# Side-chain swaps in a minibinder against an alder phosphotransfer protein

Target, histidine-containing phosphotransfer protein 4-like from Alnus glutinosa: MASKSLEQQIATIRQSLFTEELILDEQFAKLEELEGEDDPNFAENFANIYLSESTKYIDTIEQTFEAIALDVAKLDECLDSFQRDSACLGANKVIIEITKMLHCCRRGDMEG

Starting binder, 64 residues: MRKKLKENFIFIKAILVFLQDFNILRKIIEDDDDDDDDEEVELLLSKLKKEFFKVIKEAIKKIN

Predicted complex (target, then binder):
Amino acid sequence: MASKSLEQQIATIRQSLFTEELILDEQFAKLEELEGEDDPNFAENFANIYLSESTKYIDTIEQTFEAIALDVAKLDECLDSFQRDSACLGANKVIIEITKMLHCCRRGDMEG
Amino acid sequence: MRKKLKENFIFIKAILVFLQDFNILRKIIEDDDDDDDDEEVELLLSKLKKEFFKVIKEAIKKIN
């Protein structure tokens, strides 16, 4: 059984995820509200699916960075999908960083 | 520029690693513990705190 101190530390970390507009936003809290008697782990399961899919996005991005010529169109397409999935989860900080990357791809700040 | 894109990407990876470990910890706690998990929980919690502070430090730097 987790100690009271551990539960408090976990609750503090969770609160920090929201209070600094850093990692999670109100969309994730809405997913937590969908948890009920029939699906008590809904947000966790949704997050697991997102994290599993994100490893595929990460691999694709790494491959584009390893290529001699940066395939900006492929990167843009991958980032669009990644950003949509991140918005569905409420991963706010990930959305922000992906937006910055998309701006680079679309401004013509490419090295081709 | 590829270097600038890589900086954003490294930060995204750090965030995802943190979220993954956080979600694992939530799962362990919700599964109504087995005593065997207490040492694993403490190690994971310590790892999460380090990852969180790393994410916060990077976020402060990059926002400016």
């Amino acid at each position: 059984m987790a100690s009271k101190s551990l539960e408090q530390q976990i609750a503090t970390i969770r609160q920090s995820l929201f209070t600094e507009e850093l990692i999670l936003d109100e969309q994730f809290a809405k997913l937590e509200e969908l948890e009920g008697e029939d699906d008590p782990n809904f947000a966790e399961n949704f997050a697991n699916i997102y994290l599993s899919e994100s490893t595929k996005y990460i691999d694709t991005i790494e491959q584009t960075f390893e290529a001699i010529a940066l395939d900006v169109a492929k990167l843009d397409e991958c980032l669009d999908s990644f950003q949509r999935d991140s918005a569905c989860l409420g991963a706010n900080k990930v959305i922000i960083e992906i937006t910055k990357m998309l701006h680079c791809c679309r401004r013509g700040d490419m090295e081709g | 520029m590829r270097k600038k894109l890589k900086e954003n990407f490294i930060f995204i990876k750090a965030i995802l690693v943190f979220l993954q470990d956080f979600n694992i910890l939530r799962k362990i706690i919700e599964d109504d513990d087995d005593d065997d998990d207490d040492e694993e929980v403490e190690l994971l919690l310590s790892k999460l705190k380090k990852e969180f502070f790393k994410v916060i430090k990077e976020a402060i730097k990059k926002i400016n």

The site is largely helical. The binder's first helix lies along hydrophobic target residues, including I13, L17, I23, I58, F65 and M101, with acidic ones such as E32, E44, E62 and E97 nearby. Its second helix meets the target between L6 and I23.

All structures and binding outcomes described here are computed, and none has been measured. Each step applies swaps to the running best, initially the starting binder. Below, residues belong to the binder unless marked as the target's.

Step 1. E30Q removes a negative charge lying close to target E44. Set against the running best, the variant is indistinguishable in predicted binding and is not kept. Q30 only grazes target E35, P40, N41 and E44, while R26 gains a salt bridge to target E35. The original repulsion probably costs little.

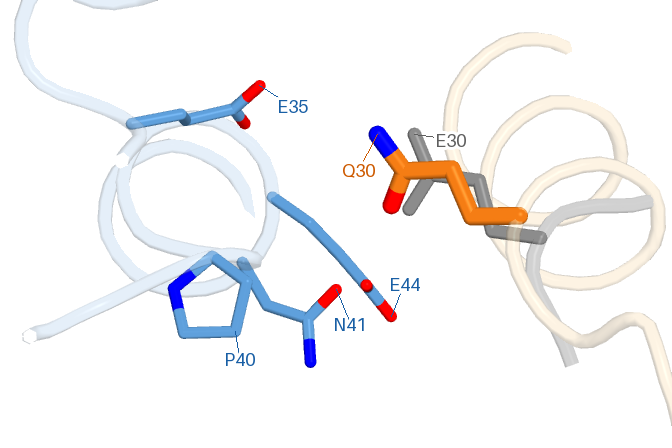
E30Q beside target E35, P40, N41 and E44, with the old side chain in gray, the new one in orange and target residues in blue. In every panel, a dashed line is a polar contact in that particular model; the text goes by what most predictions agree on, which may be fewer bonds.

Step 2. K6M replaces a lysine resting on target F65, and N23F replaces an asparagine hydrogen-bonded to target N48 and the backbone of target E44. Carrying both, the modelled complex appears more stable, and this design becomes the running best. M6 stays on target F65, and F23 lies against target F28 and A47. Nonpolar side chains plausibly suit both patches, although neither swap is tested alone.

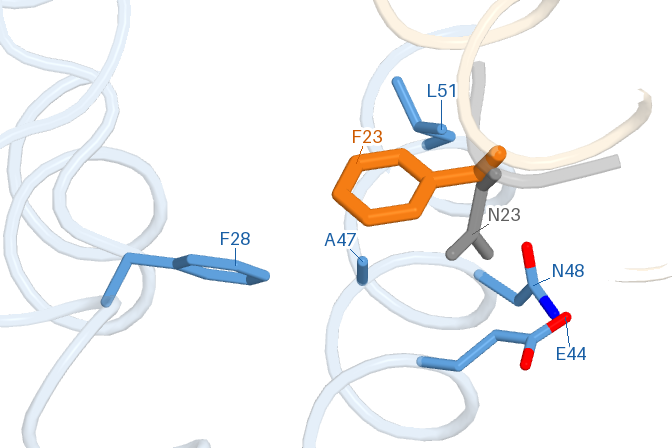
N23F among target F28, E44, A47, N48 and L51.

Step 3. F18R puts a positive charge where a ring touches target I13, L17 and I23. The binder is predicted to be a stronger hit and is carried forward. R18 lies along target L17 and E21 and forms a salt bridge with the latter, while I15 and L48 pick up target I23 and I13, respectively. Arginine likely fits because its stem covers nonpolar surface while its tip pairs with the acid.

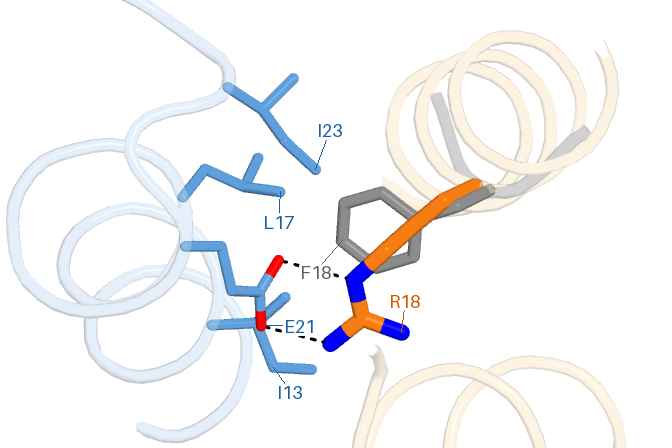
F18R with target I13, L17, E21 and I23.

Step 4. N8S shortens a residue that hydrogen-bonds to target E97 and touches target M101, while D34G and D38E alter residues with no lasting target contact. Predicted binding matches that of the running best, which stands. S8 preserves both interactions and the other two positions remain unengaged, which may explain the tie.

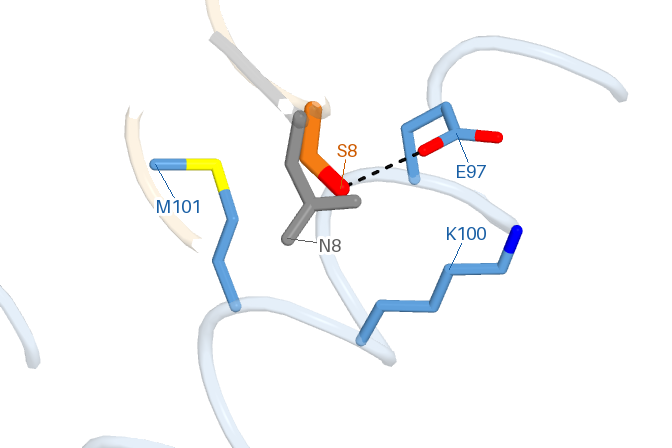
N8S near target E97, K100 and M101.

Step 5. N8S is now made alone, again replacing the asparagine on target E97 and M101. The modelled complex appears as stable as the running best, and the swap is dropped. Serine keeps the hydrogen bond to target E97, suggesting that either small polar residue can serve.

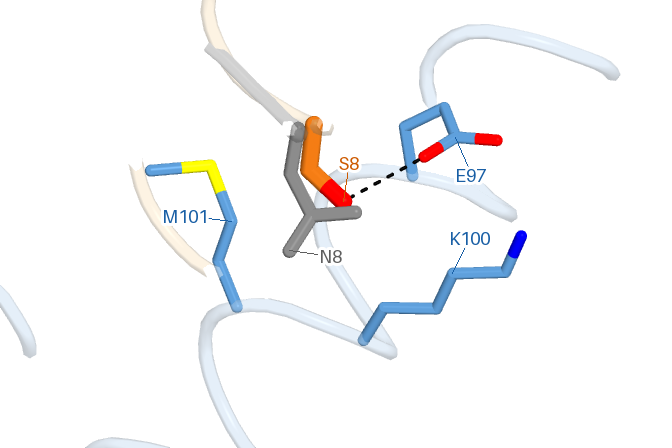
The single swap N8S with target E97, K100 and M101.

Step 6. M1S changes the terminal residue on target M110 and E111, F22Y adds a hydroxyl to a ring on target I10, I13, R14 and L17, and F53K replaces a ring on target E21. The result is a stronger predicted hit and the new running best. S1 only brushes target M110, Y22 retains target R14 and L17, and K53 has no steady partner. The contacts thin out, so they do not explain the gain.

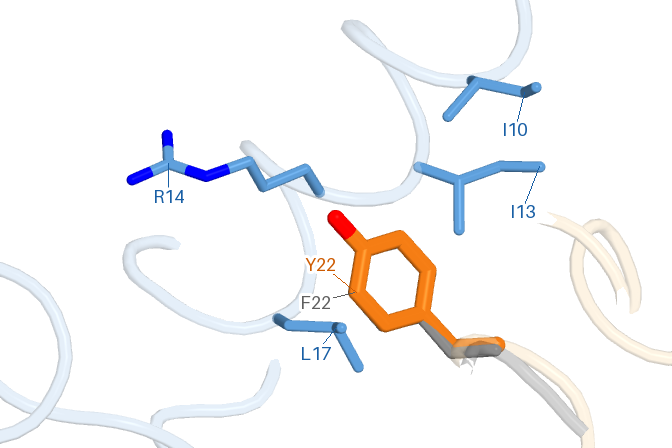
F22Y against target I10, I13, R14 and L17.

Step 7. M6W enlarges the residue on target F65, and I12Y enlarges the one on target F82 and E97. Predicted binding is far inferior to that of the running best, and both are discarded. The binder cannot be placed reliably, so its new contacts are unknown. Crowding by one or both rings is a possible cause.

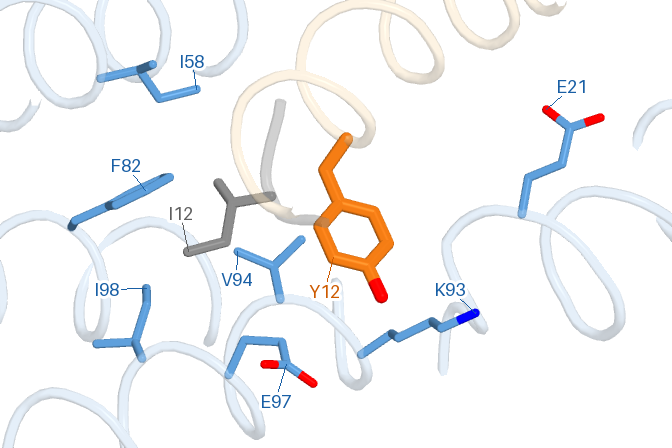
I12Y with target residues including F82, V94, E97 and I98.

Step 8. S1M restores methionine near target M110, L45I reshapes a side chain on target L6 and Q9, and F52Y modifies a ring on target E21 and I23. The modelled complex appears much less stable, so the running best stands. M1 skims target L70, C104 and C105, I45 trades target L6 for I13, and Y52 keeps the same partners. Isoleucine's branching near the backbone may suit this helix poorly, but its effect is not isolated.

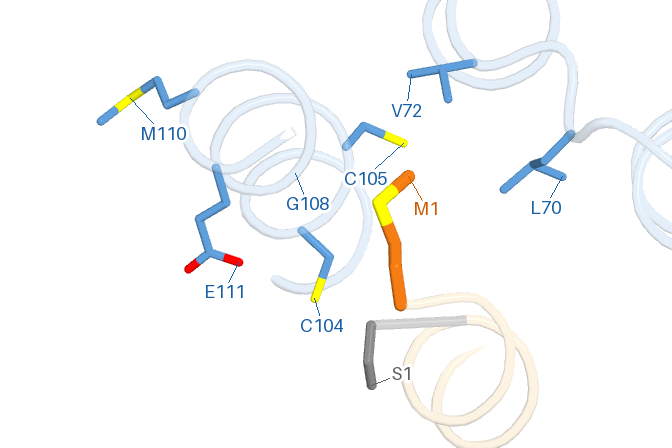
S1M near target L70, C104, C105 and M110.

Step 9. R26E reverses a charge paired with target E32 and E35, and K54R alters a residue away from the interface. The binder is predicted to be a comparable hit and is not adopted. E26 loses both salt bridges and sits near the like charge of target E44. The tie suggests that those bridges add little, perhaps because water competes for them.

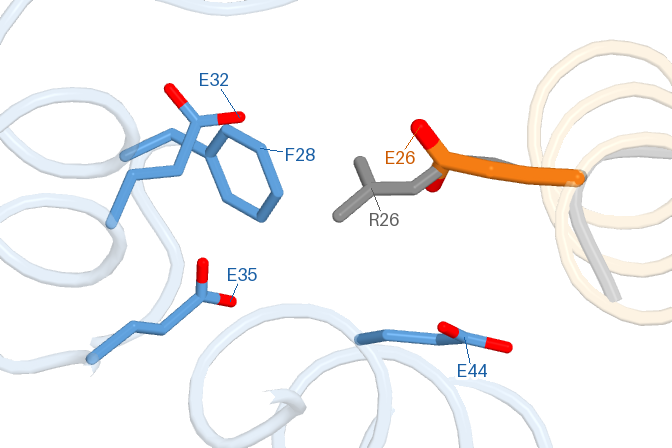
R26E with target F28, E32, E35 and E44.

Step 10. S1A changes a residue grazing target M110, R18A truncates the arginine on target E21 and I23, and L48R replaces a leucine on target I13. Predicted binding falls far below that of the running best, and the variant is dropped. A1 and A18 scarcely reach the target, R48 has no steady contact, and K49 loses its hydrogen bond to target Q9. Losing the bridge to target E21, the leucine packing, or both is the likely cost.

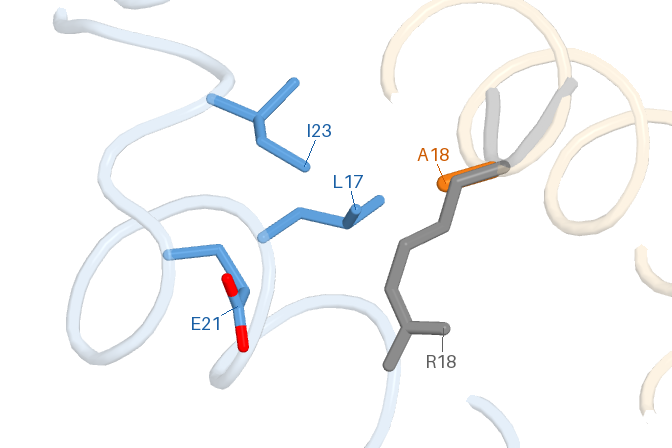
R18A beside target L17, E21 and I23.

Step 11. K13L replaces a lysine that touches target I58 and pairs with target E62, R18K exchanges the base on target E21 and I23, and K27Y alters a residue brushing target E44. The modelled complex appears far less stable and is set aside. L13 keeps target I58 but loses its salt bridge, K18 and Y27 retain their predecessors' contacts, and the second helix loses packing on target L6 and I13. These losses may be responsible; a bridge to target E21 is evidently not enough by itself.

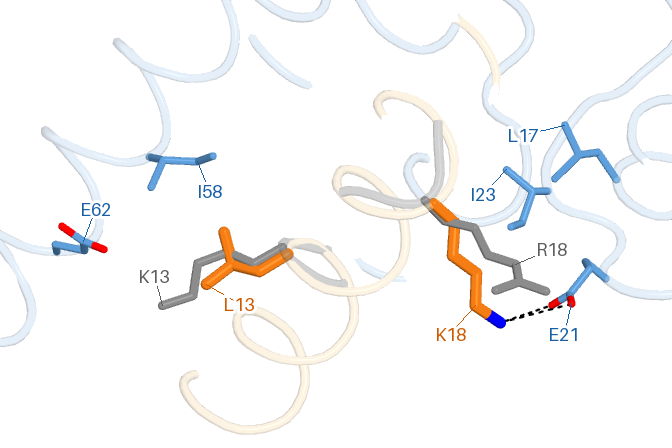
R18K and K13L with target L17, E21, I23, I58 and E62.

Step 12. R2M replaces an arginine hydrogen-bonded to the target backbone at F65, A67 and I68, K4E reverses an unengaged charge, and F52K replaces the ring on target E21 and I23. The binder is a stronger predicted hit and becomes the running best. M2 rests on target F65, E4 lies near the like charge of target D109, and K52 hydrogen-bonds to target S16, pairs with target E20 and still touches target E21. Lysine's match to this polar patch may contribute, as may new packing by F9 and I12 on target M101 and I98.

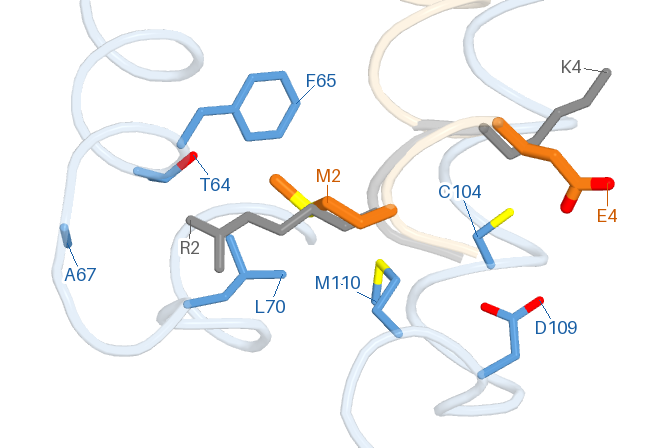
R2M and K4E near target F65, A67, D109 and M110.

Step 13. F11E replaces a ring on target K93 and E97, I29V trims a residue on target A2, L6 and I10, and D38E lengthens one without a partner. Predicted binding is inferior to that of the running best, which is retained. E11 forms a salt bridge with target K93 but also lies against acidic target E97, and V29 loses target A2. The new bridge may not repay the lost nonpolar surface.

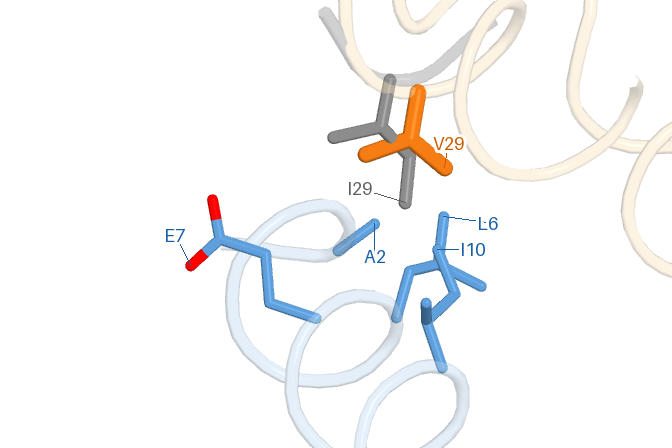
I29V with target A2, L6, E7 and I10.

Step 14. K27T changes a lysine in light contact with target E44, and E30R reverses the negative charge near that same glutamate. The modelled complex appears as stable as the running best, and neither swap is kept. T27 hydrogen-bonds to target E44, while R30 forms a salt bridge with it and touches target N41. As in step 1, charge matching here seems to matter little.

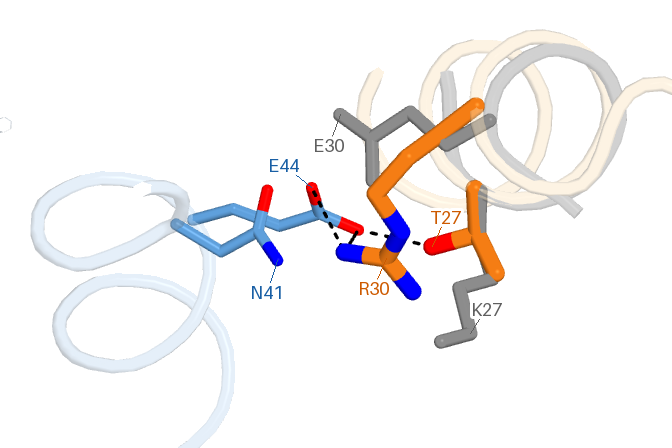
E30R and K27T beside target N41 and E44.

Step 15. D34G removes a loop side chain that has no steady target contact. The binder is a comparable predicted hit, leaving the running best unchanged. G34 is equally unengaged, and the loop probably tolerates the extra flexibility.

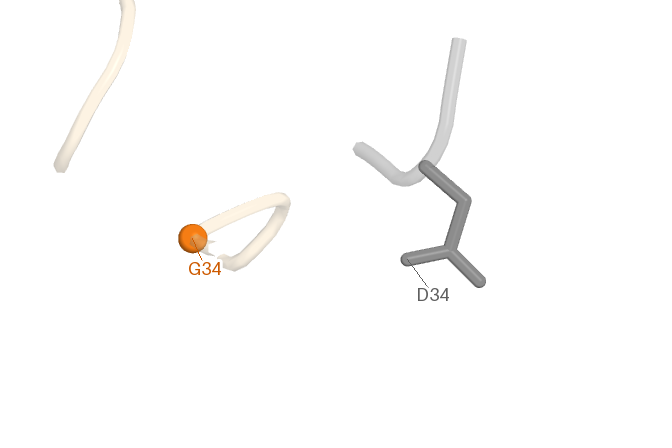
D34G, with the old binder laid onto the new pose and no target residue near enough to draw.

Step 16. L5M alters a residue on target F65, M101 and M110, R18F replaces the arginine on target L17 and E21, and F23V shrinks the side chain on target F28, E44 and A47. Predicted binding is far inferior, and the running best stands. M5 adds target L75 and C104, F18 returns to target I13, L17 and I23 without a salt bridge, and V23 rests only on target L51. Step 3 implicates R18F, and losing the ring at position 23 may add to the cost.

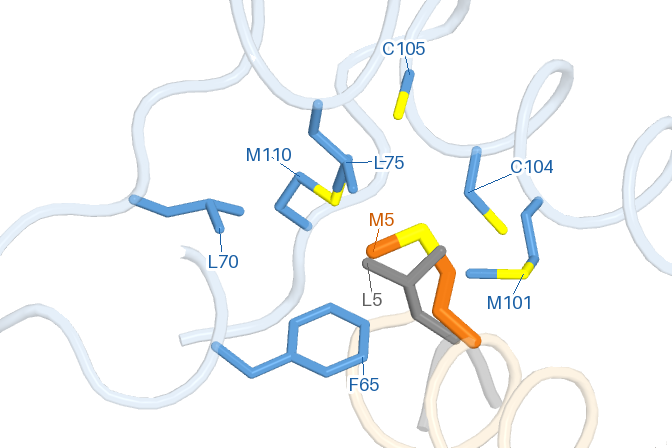
L5M among target F65, L75, M101, C104 and M110.

Step 17. N8S shortens a residue now on target K100 and M101, D21L replaces an unengaged acid, and E30R reverses the charge near target E44. The modelled complex appears less stable than the running best and is dropped. S8 hydrogen-bonds to target E97, R30 engages target N41 and E44, L21 finds no partner, and V55 leaves target E21 and I23. Because N8S and E30R appear in earlier ties, suspicion falls on D21L, which may leave a hydrophobic group exposed.

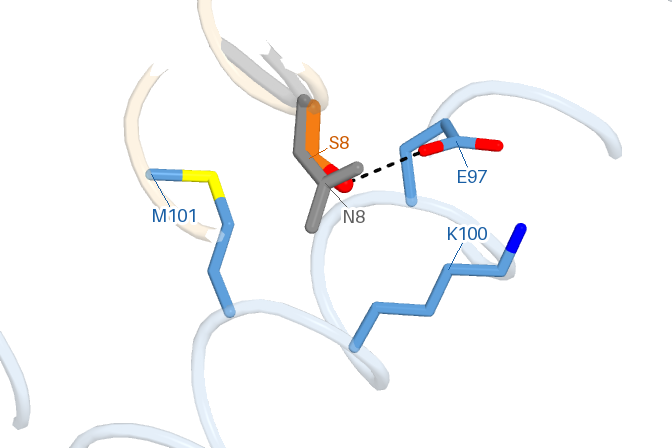
N8S beside target E97, K100 and M101.

Step 18. F11E replaces the ring on target K93 and E97, R26E reverses the charge paired with target E32 and E35, and K27T changes the lysine grazing target E44. The binder is predicted to be a much weaker hit and is discarded. E11 has no steady contact, E26 pairs with target R14, and T27 hydrogen-bonds to target E44. The latter two swaps are tolerated in steps 9 and 14, so F11E is the likeliest cause, though the combination may matter.

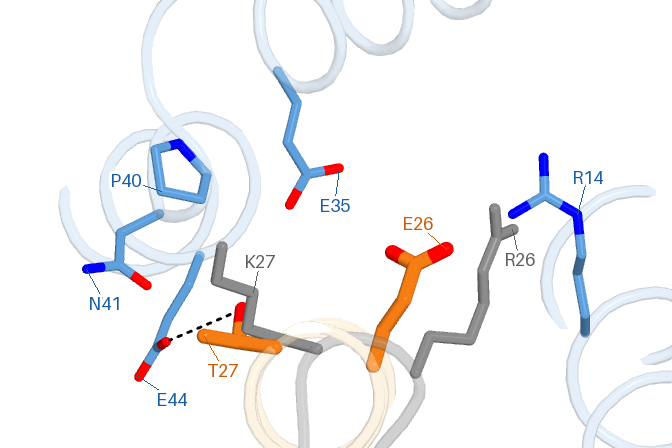
R26E and K27T near target R14, E35, P40, N41 and E44, with the old binder laid onto the new pose.

The overall best is the design from step 12, which is predicted to bind far better than the start and has a confidently modelled interface. It carries M1S, R2M, K4E, K6M, F18R, F22Y, N23F, F52K and F53K.

Final binder: SMKELMENFIFIKAILVRLQDYFILRKIIEDDDDDDDDEEVELLLSKLKKEKKKVIKEAIKKIN

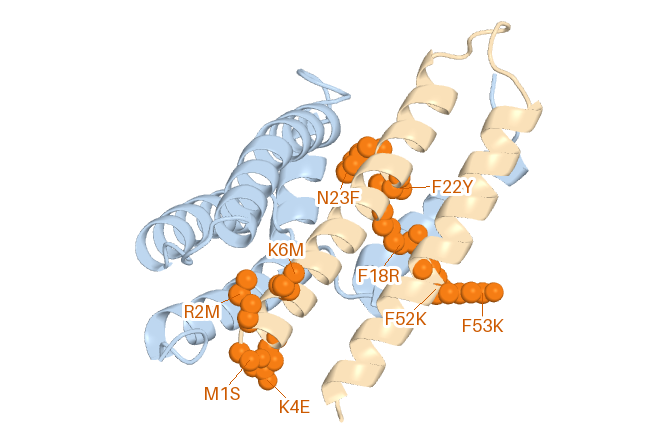
The whole final complex, with the target in pale blue, the binder in pale orange and side chains that differ from the start as orange spheres.

The predictions favor a binder whose first helix presents a long hydrophobic face. M2, L5, M6 and F9 gather around target F65, I12 meets target F82 and I98, and F11 covers target K93 and E97. Aliphatic I15, L16 and L19 continue the face toward the rings of Y22, on target L17, and F23, on target F28. From the second helix, nonpolar V41, L45 and L48 cover target L6 and I13.

They also favor basic residues facing particular target acids. Arginine at position 18, opposite target E21, is the only gain traced to a single swap. Lysines at positions 52 and 13, opposite target E20 and E62, are supported only by combined swaps. Changing charges around target E32, E35 and E44 makes little predicted difference.

Designs are predicted to fare worse when they lose R18, put glutamate at position 11, add bulky rings at positions 6 and 12 together, or give up the second helix's packing on target L6 and I13, although each of these warnings comes from several swaps made at once.